The target was a bacteriophage T5 Orf172 DNA-binding domain-containing protein from Betaproteobacteria, possibly just one domain of it.

Target sequence: MNIGSGQFVYMAMMQDSPYLVKIGHSHNPIDRERSLFDAGVPEPYHMLHVWEVHDMLHVEKGVIHPWLERFRNIYRKEIFHLDAIYPDLIDPEIWDSINGLNLANKLSGAIDDYLKQRNIAYQRVWYNDLERYDAAIQEQKKSS

Starting nanobody, numbered sequentially along the chain: EVQLVESGGGLVQAGGSLRLSCVASGITNSLRFMAWYRQPPGNERDWVATILRDSTRYADSVKGRFTVSRDNAKNTLYLQMNSLEPEDTATYYCWDILQGIWGQGTLVTVSS

A model of the two together, with the target as the first chain:
């Protein structure tokens, strides 16, 4: 499946908050990663998983956020608690940041399944592809 | 589609050193979130070390002796193993945490 929309939904995490994920949207997830640090957060967000979709606002706010509503952070509406979603999958013998990444992976698969169940077309996008996408945009700015 | 290939294993005397490599090939991996595990003969896989972008952590049994590093230009993750002990004998695996894939493993044997 090749969408080519330039519309992305993303899951991002701050390293020292391993059980919190941000689910948002962007036309350029790499640029968004940079700007999220500039927004006064305690440390950088890292893009973990990205879905290219036809309508990023609908998919984020109309599909995924409502589906995960009971796990939403009470202060930050784009933030969700992995430890509330998967409390039984935390291994106390391993590092919290590894637990957090494992839970984020699990949730990303659940998002895939949910989008398929809802007949929503999407394409998973790798970080290196997003970096090339961003680089192409930056090069075009230099050329113009 | 992504493949991880470990190399650099072999036979080494106790006290010696080895450097393992994990080369990522195929469609796209930034090596941002990687780990090393090892499986001693007849045992389960044990965590060795993790690199999360700019942060590294180590199992207590290898702390101070093993170092993880990454060369993004070569798409390669390294494990430098110093002061090797017979208890370090194992098949060593790299693991891409976000893609959920393992390499094939490379055998390290430390003789007394």

Nothing was measured in the lab: the structures were computed, and every effect on binding was judged from those predictions.

## Mutant 1: R53F

Predicted binding after R53F was stronger, and this mutant replaced the starting design as the reference. With Arg53 in CDR2, the nanobody could not be placed reliably on the target. With Phe53 it could, and the ring lay against the target's Gln15 and His46. That surface probably suited a flat, nonpolar side chain better than a flexible, charged one.

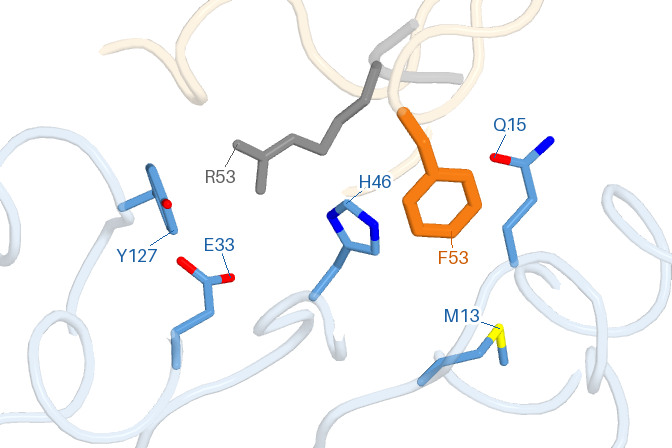
R53F beside the target's Met13, Gln15 and His46, with the old side chain in gray, the new one in orange and target residues in blue. Dashes in these pictures mark polar contacts in a single prediction; some don't hold up in repeat predictions, and the text doesn't count them.

## Mutant 2: R32Y+F53G

Edited by R32Y+F53G, the binder was expected to bind less strongly, and the reference stood. Arg32 in CDR1 had hydrogen-bonded to the backbone of the target's Met47 and rested against its Tyr127. Tyrosine could hardly copy arginine's reach, while glycine at 53 removed the ring that met the target's Gln15 and His46. The complex lost its defined arrangement, and either swap could have been responsible.

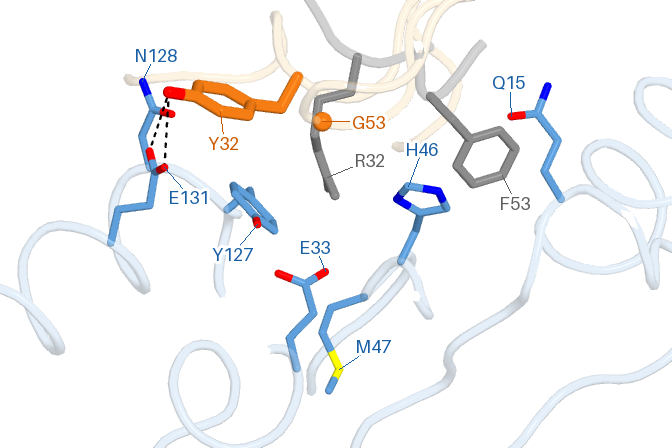
R32Y+F53G with the target's Gln15, His46, Met47 and Tyr127.

## Mutant 3: F33R

With F33R, computed binding came out far weaker than for the reference, so phenylalanine stayed. Phe33 in CDR1 had nestled against the target's Leu48 and Leu101, and with arginine there no dependable binding mode emerged. The likely trouble was a charge placed against leucines, which offered nothing to replace its surrounding water.

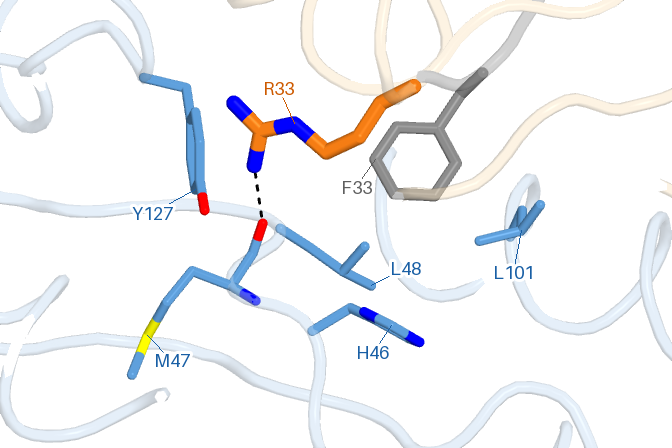
F33R near the target's Leu48 and Leu101.

## Mutant 4: R32D+L98K

Introduced into the reference, R32D+L98K produced a large loss in predicted binding and was discarded. Aspartate was too short to stand in for Arg32 and lacked its donors for the target's Met47 backbone. In CDR3, lysine put a charge where Leu98 had touched the target's Leu48. Both were plausible reasons for the uncertain placement that followed, and this mutant could not separate them.

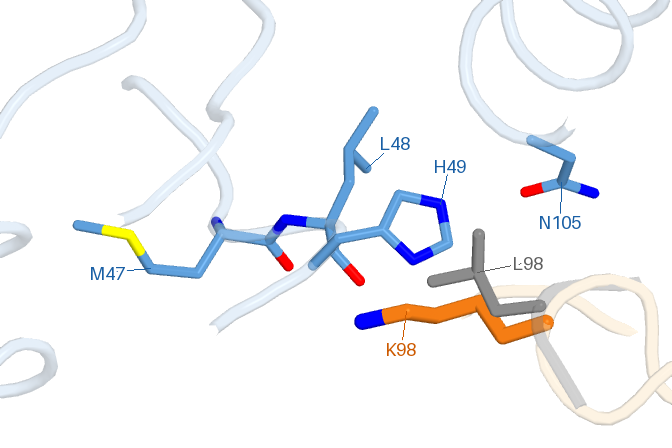
L98K, with the mutant laid onto the earlier design's pose, near the target's Leu48, His49 and Asn105.

## Mutant 5: R57K

R57K was roughly neutral for predicted binding and was not kept. Arg57 in CDR2 had leaned on the target's Trp95, and lysine did the same. Either long, positive side chain could apparently serve against that ring.

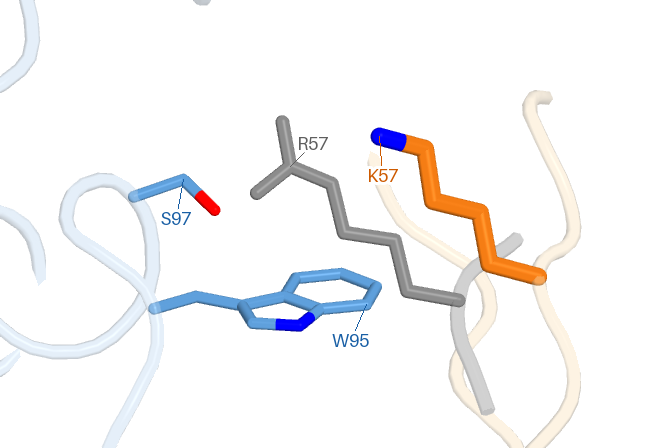
R57K beside the target's Trp95 and Ser97.

## Mutant 6: S30Y+F53Y

Modelled binding after S30Y+F53Y was weaker, leaving the reference unchanged. Ser30 in CDR1 had hydrogen-bonded to the target's Asn128 and Glu131, with its backbone also engaging Asn128. Tyrosine there may have been too bulky, or the hydroxyl added to Phe53 may have sat poorly near the target's Gln15 and His46. The mutant's position on the target was too uncertain to tell.

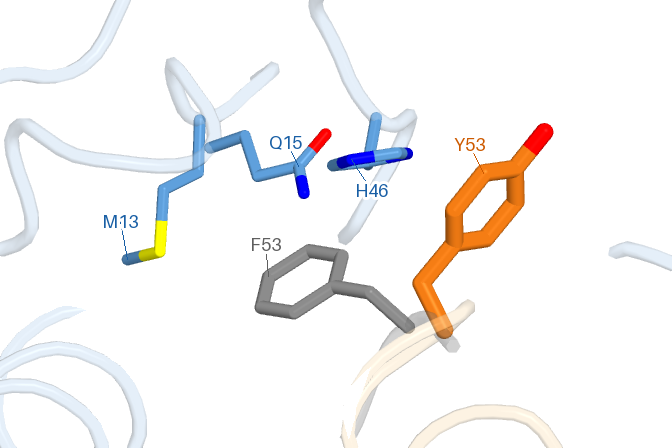
F53Y near the target's Met13, Gln15 and His46.

## Mutant 7: T28E+N29D

Edited by T28E+N29D, the binder was predicted to bind more strongly, and it became the reference. In CDR1, Thr28 had hydrogen-bonded to the target's Asn128. Glu28 lay against that residue and paired backbone to backbone with the target's Tyr127 and Asn128. Asn29 had rested on Tyr127, whereas Asp29 only grazed the area. The main-chain pairing suggested a better-seated loop, though neither swap could take sole credit.

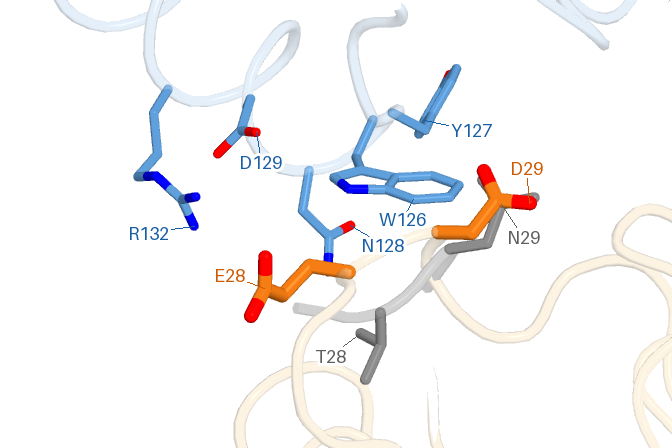
T28E+N29D alongside the target's Trp126, Tyr127, Asn128 and Arg132.

## Mutant 8: L52I

With L52I, predicted binding came out weaker than for the reference, and leucine stayed. Leu52 in CDR2 had contacted the target's Trp95, while isoleucine met its Leu101 instead. Phe53 lost its own contact with Leu101, and Glu28 no longer lay against the target's Asn128. Branching closer to the backbone may have shifted the loop unhelpfully in this particular sequence.

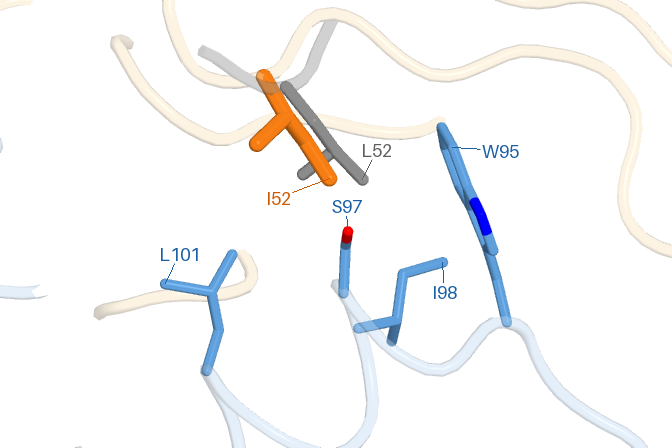
L52I among the target's Trp95, Ile98 and Leu101.

## Mutant 9: S30G+T50M

Introduced into the reference, S30G+T50M produced a gain in computed binding, and both swaps were carried forward. Gly30 gave up serine's side-chain hydrogen bonds to the target's Asn128 and Glu131 but kept the backbone bond to Asn128, while Glu28 gained bonds to that same asparagine. In CDR2, Thr50 had touched the target's Trp95, and the longer, nonpolar Met50 reached its Ile98 as well. A closer CDR1 fit, fuller hydrophobic packing or both could have accounted for the gain.

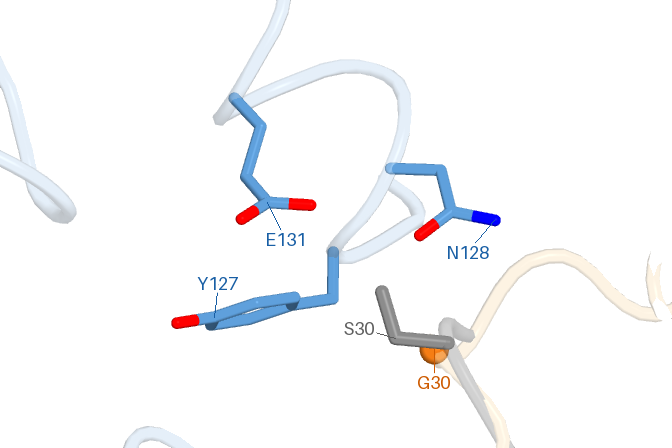
S30G beside the target's Tyr127, Asn128 and Glu131.

## Mutant 10: S55T

The predicted effect of S55T was about neutral, so serine remained. Ser55 in CDR2 had hydrogen-bonded to the target's Gln15, and threonine preserved that bond. Its extra methyl group seemed to matter little.

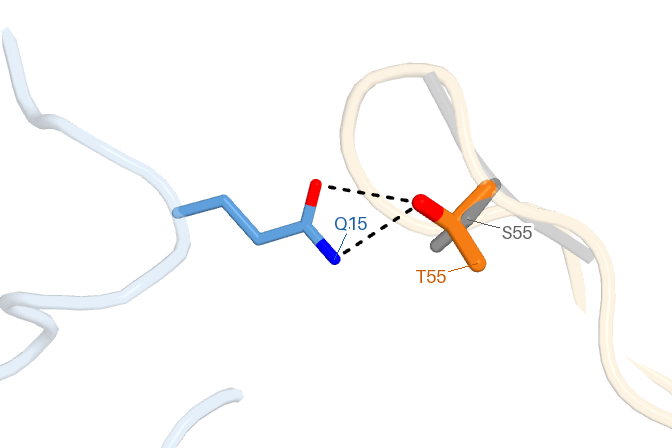
S55T next to the target's Gln15.

## Mutant 11: F53L+L98Y

Predicted binding after F53L+L98Y was much weaker, and the pair was dropped. Phe53 had by now covered the target's Met13, Gln15 and His46, while Leu98 fitted against its Leu48 and His49. The mutant no longer docked in any convincing way. Leucine may have underfilled the first site, or tyrosine may have crowded the second.

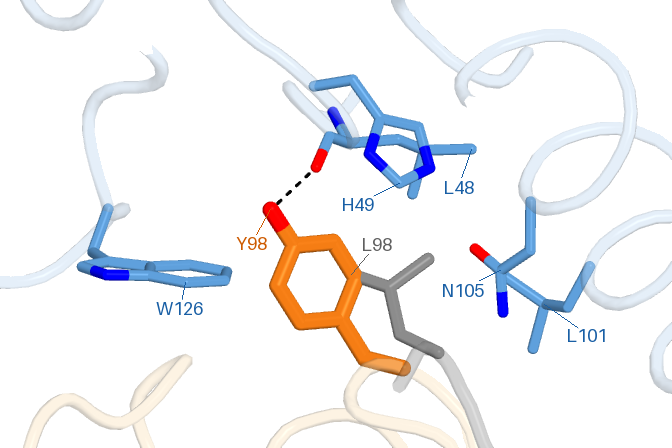
L98Y near the target's Leu48, His49 and Asn105.

## Mutant 12: E28T+F53Y

Edited by E28T+F53Y, the binder was expected to bind far less strongly, and the reference held. Thr28 retained a hydrogen bond to the target's Asn128 but lost glutamate's backbone pairing and its packing against Trp126 and Asn128. Asp29 also came away from Trp126. Tyr53 kept the target's His46 but let go of Met13 and Gln15. New contacts from the binder's Phe33 and Ile97 evidently did not offset the thinning at both sites.

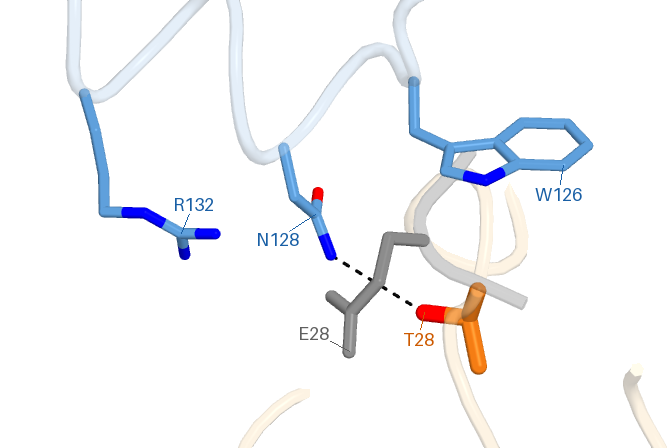
E28T with the target's Trp126, Asn128 and Arg132.

## Mutant 13: L52I+D54G

With L52I+D54G, modelled binding came out stronger than for the reference, which this mutant replaced. Leu52 had by this stage only brushed the target, and Ile52 settled against its Leu101. Asp54, also in CDR2, had skimmed the target's Gln15, Pro44 and His46. Gly54 made no lasting contact, and Ser55 lost its bond to Gln15.

L52I alone had lowered predicted binding in an earlier background, so context mattered. Glycine may have freed the loop to accommodate isoleucine, or removing the aspartate may have helped by itself. The intervening S30G+T50M could also have played a part.

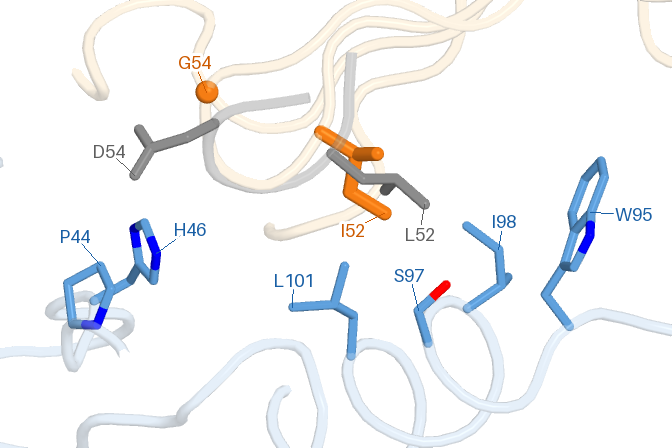
L52I+D54G near the target's Pro44, His46, Trp95 and Leu101.

## Mutant 14: D29S+G30K

Introduced into the reference, D29S+G30K produced a steep loss in predicted binding and was set aside. Lys30 lay against the target's Asn128 and formed a salt bridge with its Glu131, and Glu28 gained another with the target's Arg132. However, the backbone bond from position 30 to Asn128 disappeared, as did Glu28's pairing with Tyr127. Neither Ser29 nor Glu28 stayed on the target's Trp126. The salt bridges were apparently a poor exchange for a closely seated loop.

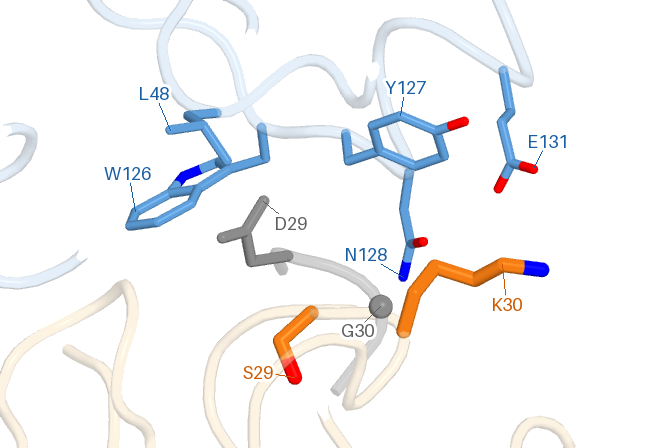
D29S+G30K beside the target's Trp126, Asn128 and Glu131.

## Mutant 15: G100D

G100D was favorable for predicted binding and entered the reference. Gly100 in CDR3 had only just reached the target's Asn105, and aspartate made no persistent contact. Nearby, the backbone of the binder's Ile97 gained a hydrogen bond to Asn105, while Ile52, Ile97 and Leu98 each lost some packing. Replacing a flexible glycine may have steadied CDR3, but the contacts did not clearly explain the gain.

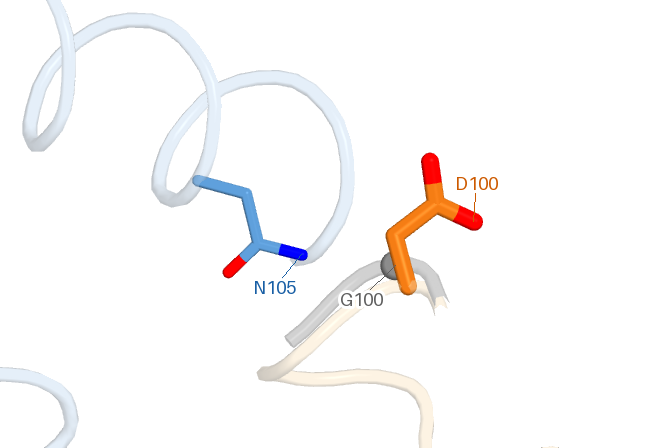
G100D near the target's Asn105.

## Mutant 16: I52Y

Computed binding after I52Y was far weaker, so isoleucine was retained. Ile52 had been in only glancing contact with the target's Ser97, Ile98 and Leu101. Tyrosine pressed against Ser97 and Leu101 and hydrogen-bonded to the Ser97 backbone. Those added contacts did not explain the loss, although the large ring may have strained the fit against this helix.

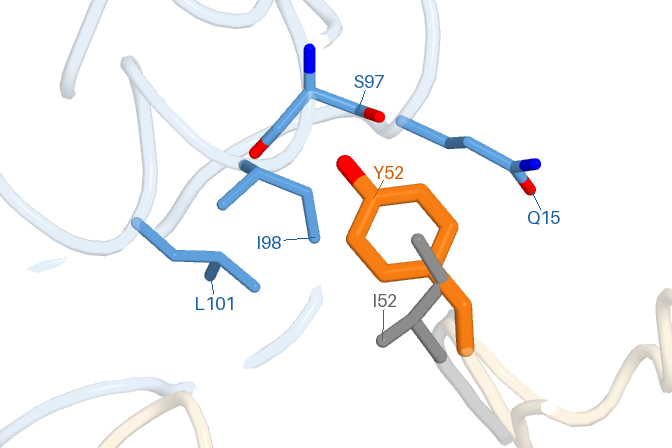
I52Y against the target's Ser97, Ile98 and Leu101.

## Mutant 17: E28T

Edited by E28T alone, the binder was predicted to bind less strongly, and glutamate stayed. Threonine again kept a hydrogen bond to the target's Asn128 while giving up the backbone pairing and the packing on Trp126 and Asn128. A new bond from Asp29 to the target's Tyr127 backbone did not make up for that. This isolated a contribution from Glu28, probably through the way it seated the loop.

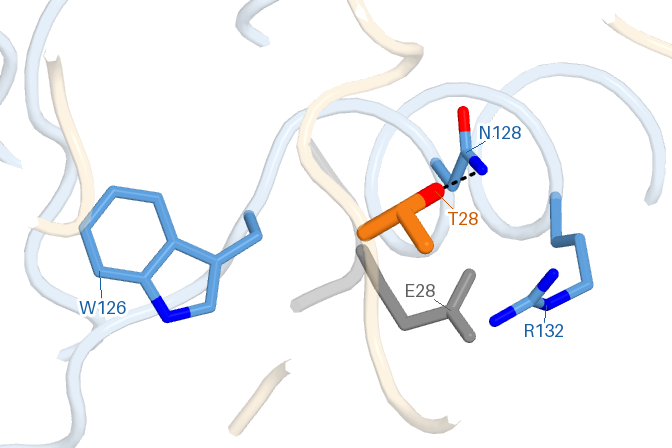
E28T beside the target's Trp126, Asn128 and Arg132.

## Mutant 18: R32M

With R32M, predicted binding came out far weaker than for the reference, which remained in place. Methionine touched the target's His46, but arginine's bond to the Met47 backbone and its contact with Tyr127 were gone. Farther away, Phe53 left the target's Leu101, and Ile97 lost its bond to Asn105. A long side chain was apparently not enough without arginine's charged, hydrogen-bonding tip.

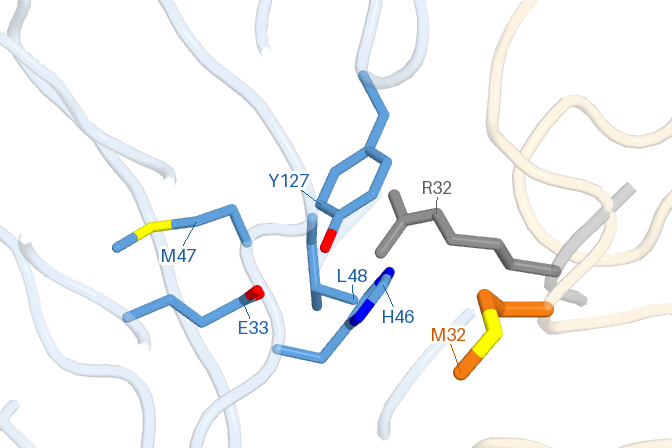
R32M among the target's His46, Met47 and Tyr127.

## What the predictions favored

The best design combined T28E+N29D+S30G+T50M+L52I+R53F+D54G+G100D. Its predicted binding was far stronger than that of the starting nanobody, and its interface was modelled with confidence.

Final sequence: EVQLVESGGGLVQAGGSLRLSCVASGIEDGLRFMAWYRQPPGNERDWVAMIIFGSTRYADSVKGRFTVSRDNAKNTLYLQMNSLEPEDTATYYCWDILQDIWGQGTLVTVSS

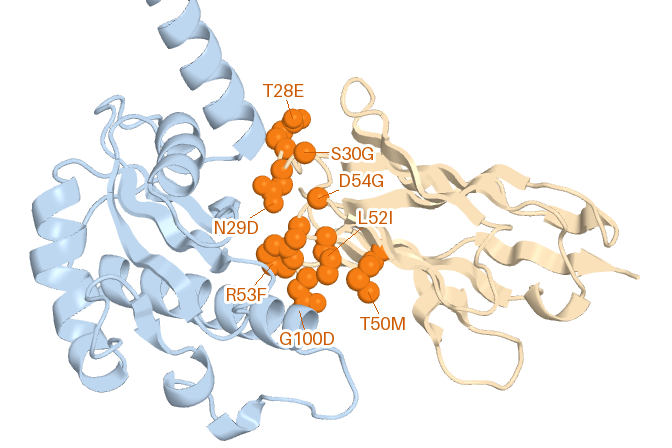
The whole final complex, with the target in pale blue, the binder in pale orange and the side chains that differ from the start as orange spheres.

The predictions favored a CDR1 lying close along the target's Trp126, Tyr127 and Asn128, held largely by backbone hydrogen bonds. Glutamate suited binder position 28, and a small residue seemed to suit position 30. Arginine was preferred at 32, where it reached the target's Met47 backbone and Tyr127.

Elsewhere they favored nonpolar side chains: the binder's Phe33 on the target's Leu48 and Leu101, and Phe53 across its Met13, Gln15, His46 and Leu101. Met50 and Leu98, never varied alone, covered the target's Trp95 and Ile98 and its Leu48, respectively. The backbone of the binder's Ile97 and Leu98 bonded to the target's Asn105. Ile52 with Gly54, and Asp100, were favored despite little direct contact, while positions 55 and 57 tolerated conservative swaps.

The predictions argued against placing a charge on the target's leucines, putting a bulky ring at binder position 52, replacing Arg32 or Phe53, and trading CDR1's backbone fit for salt bridges.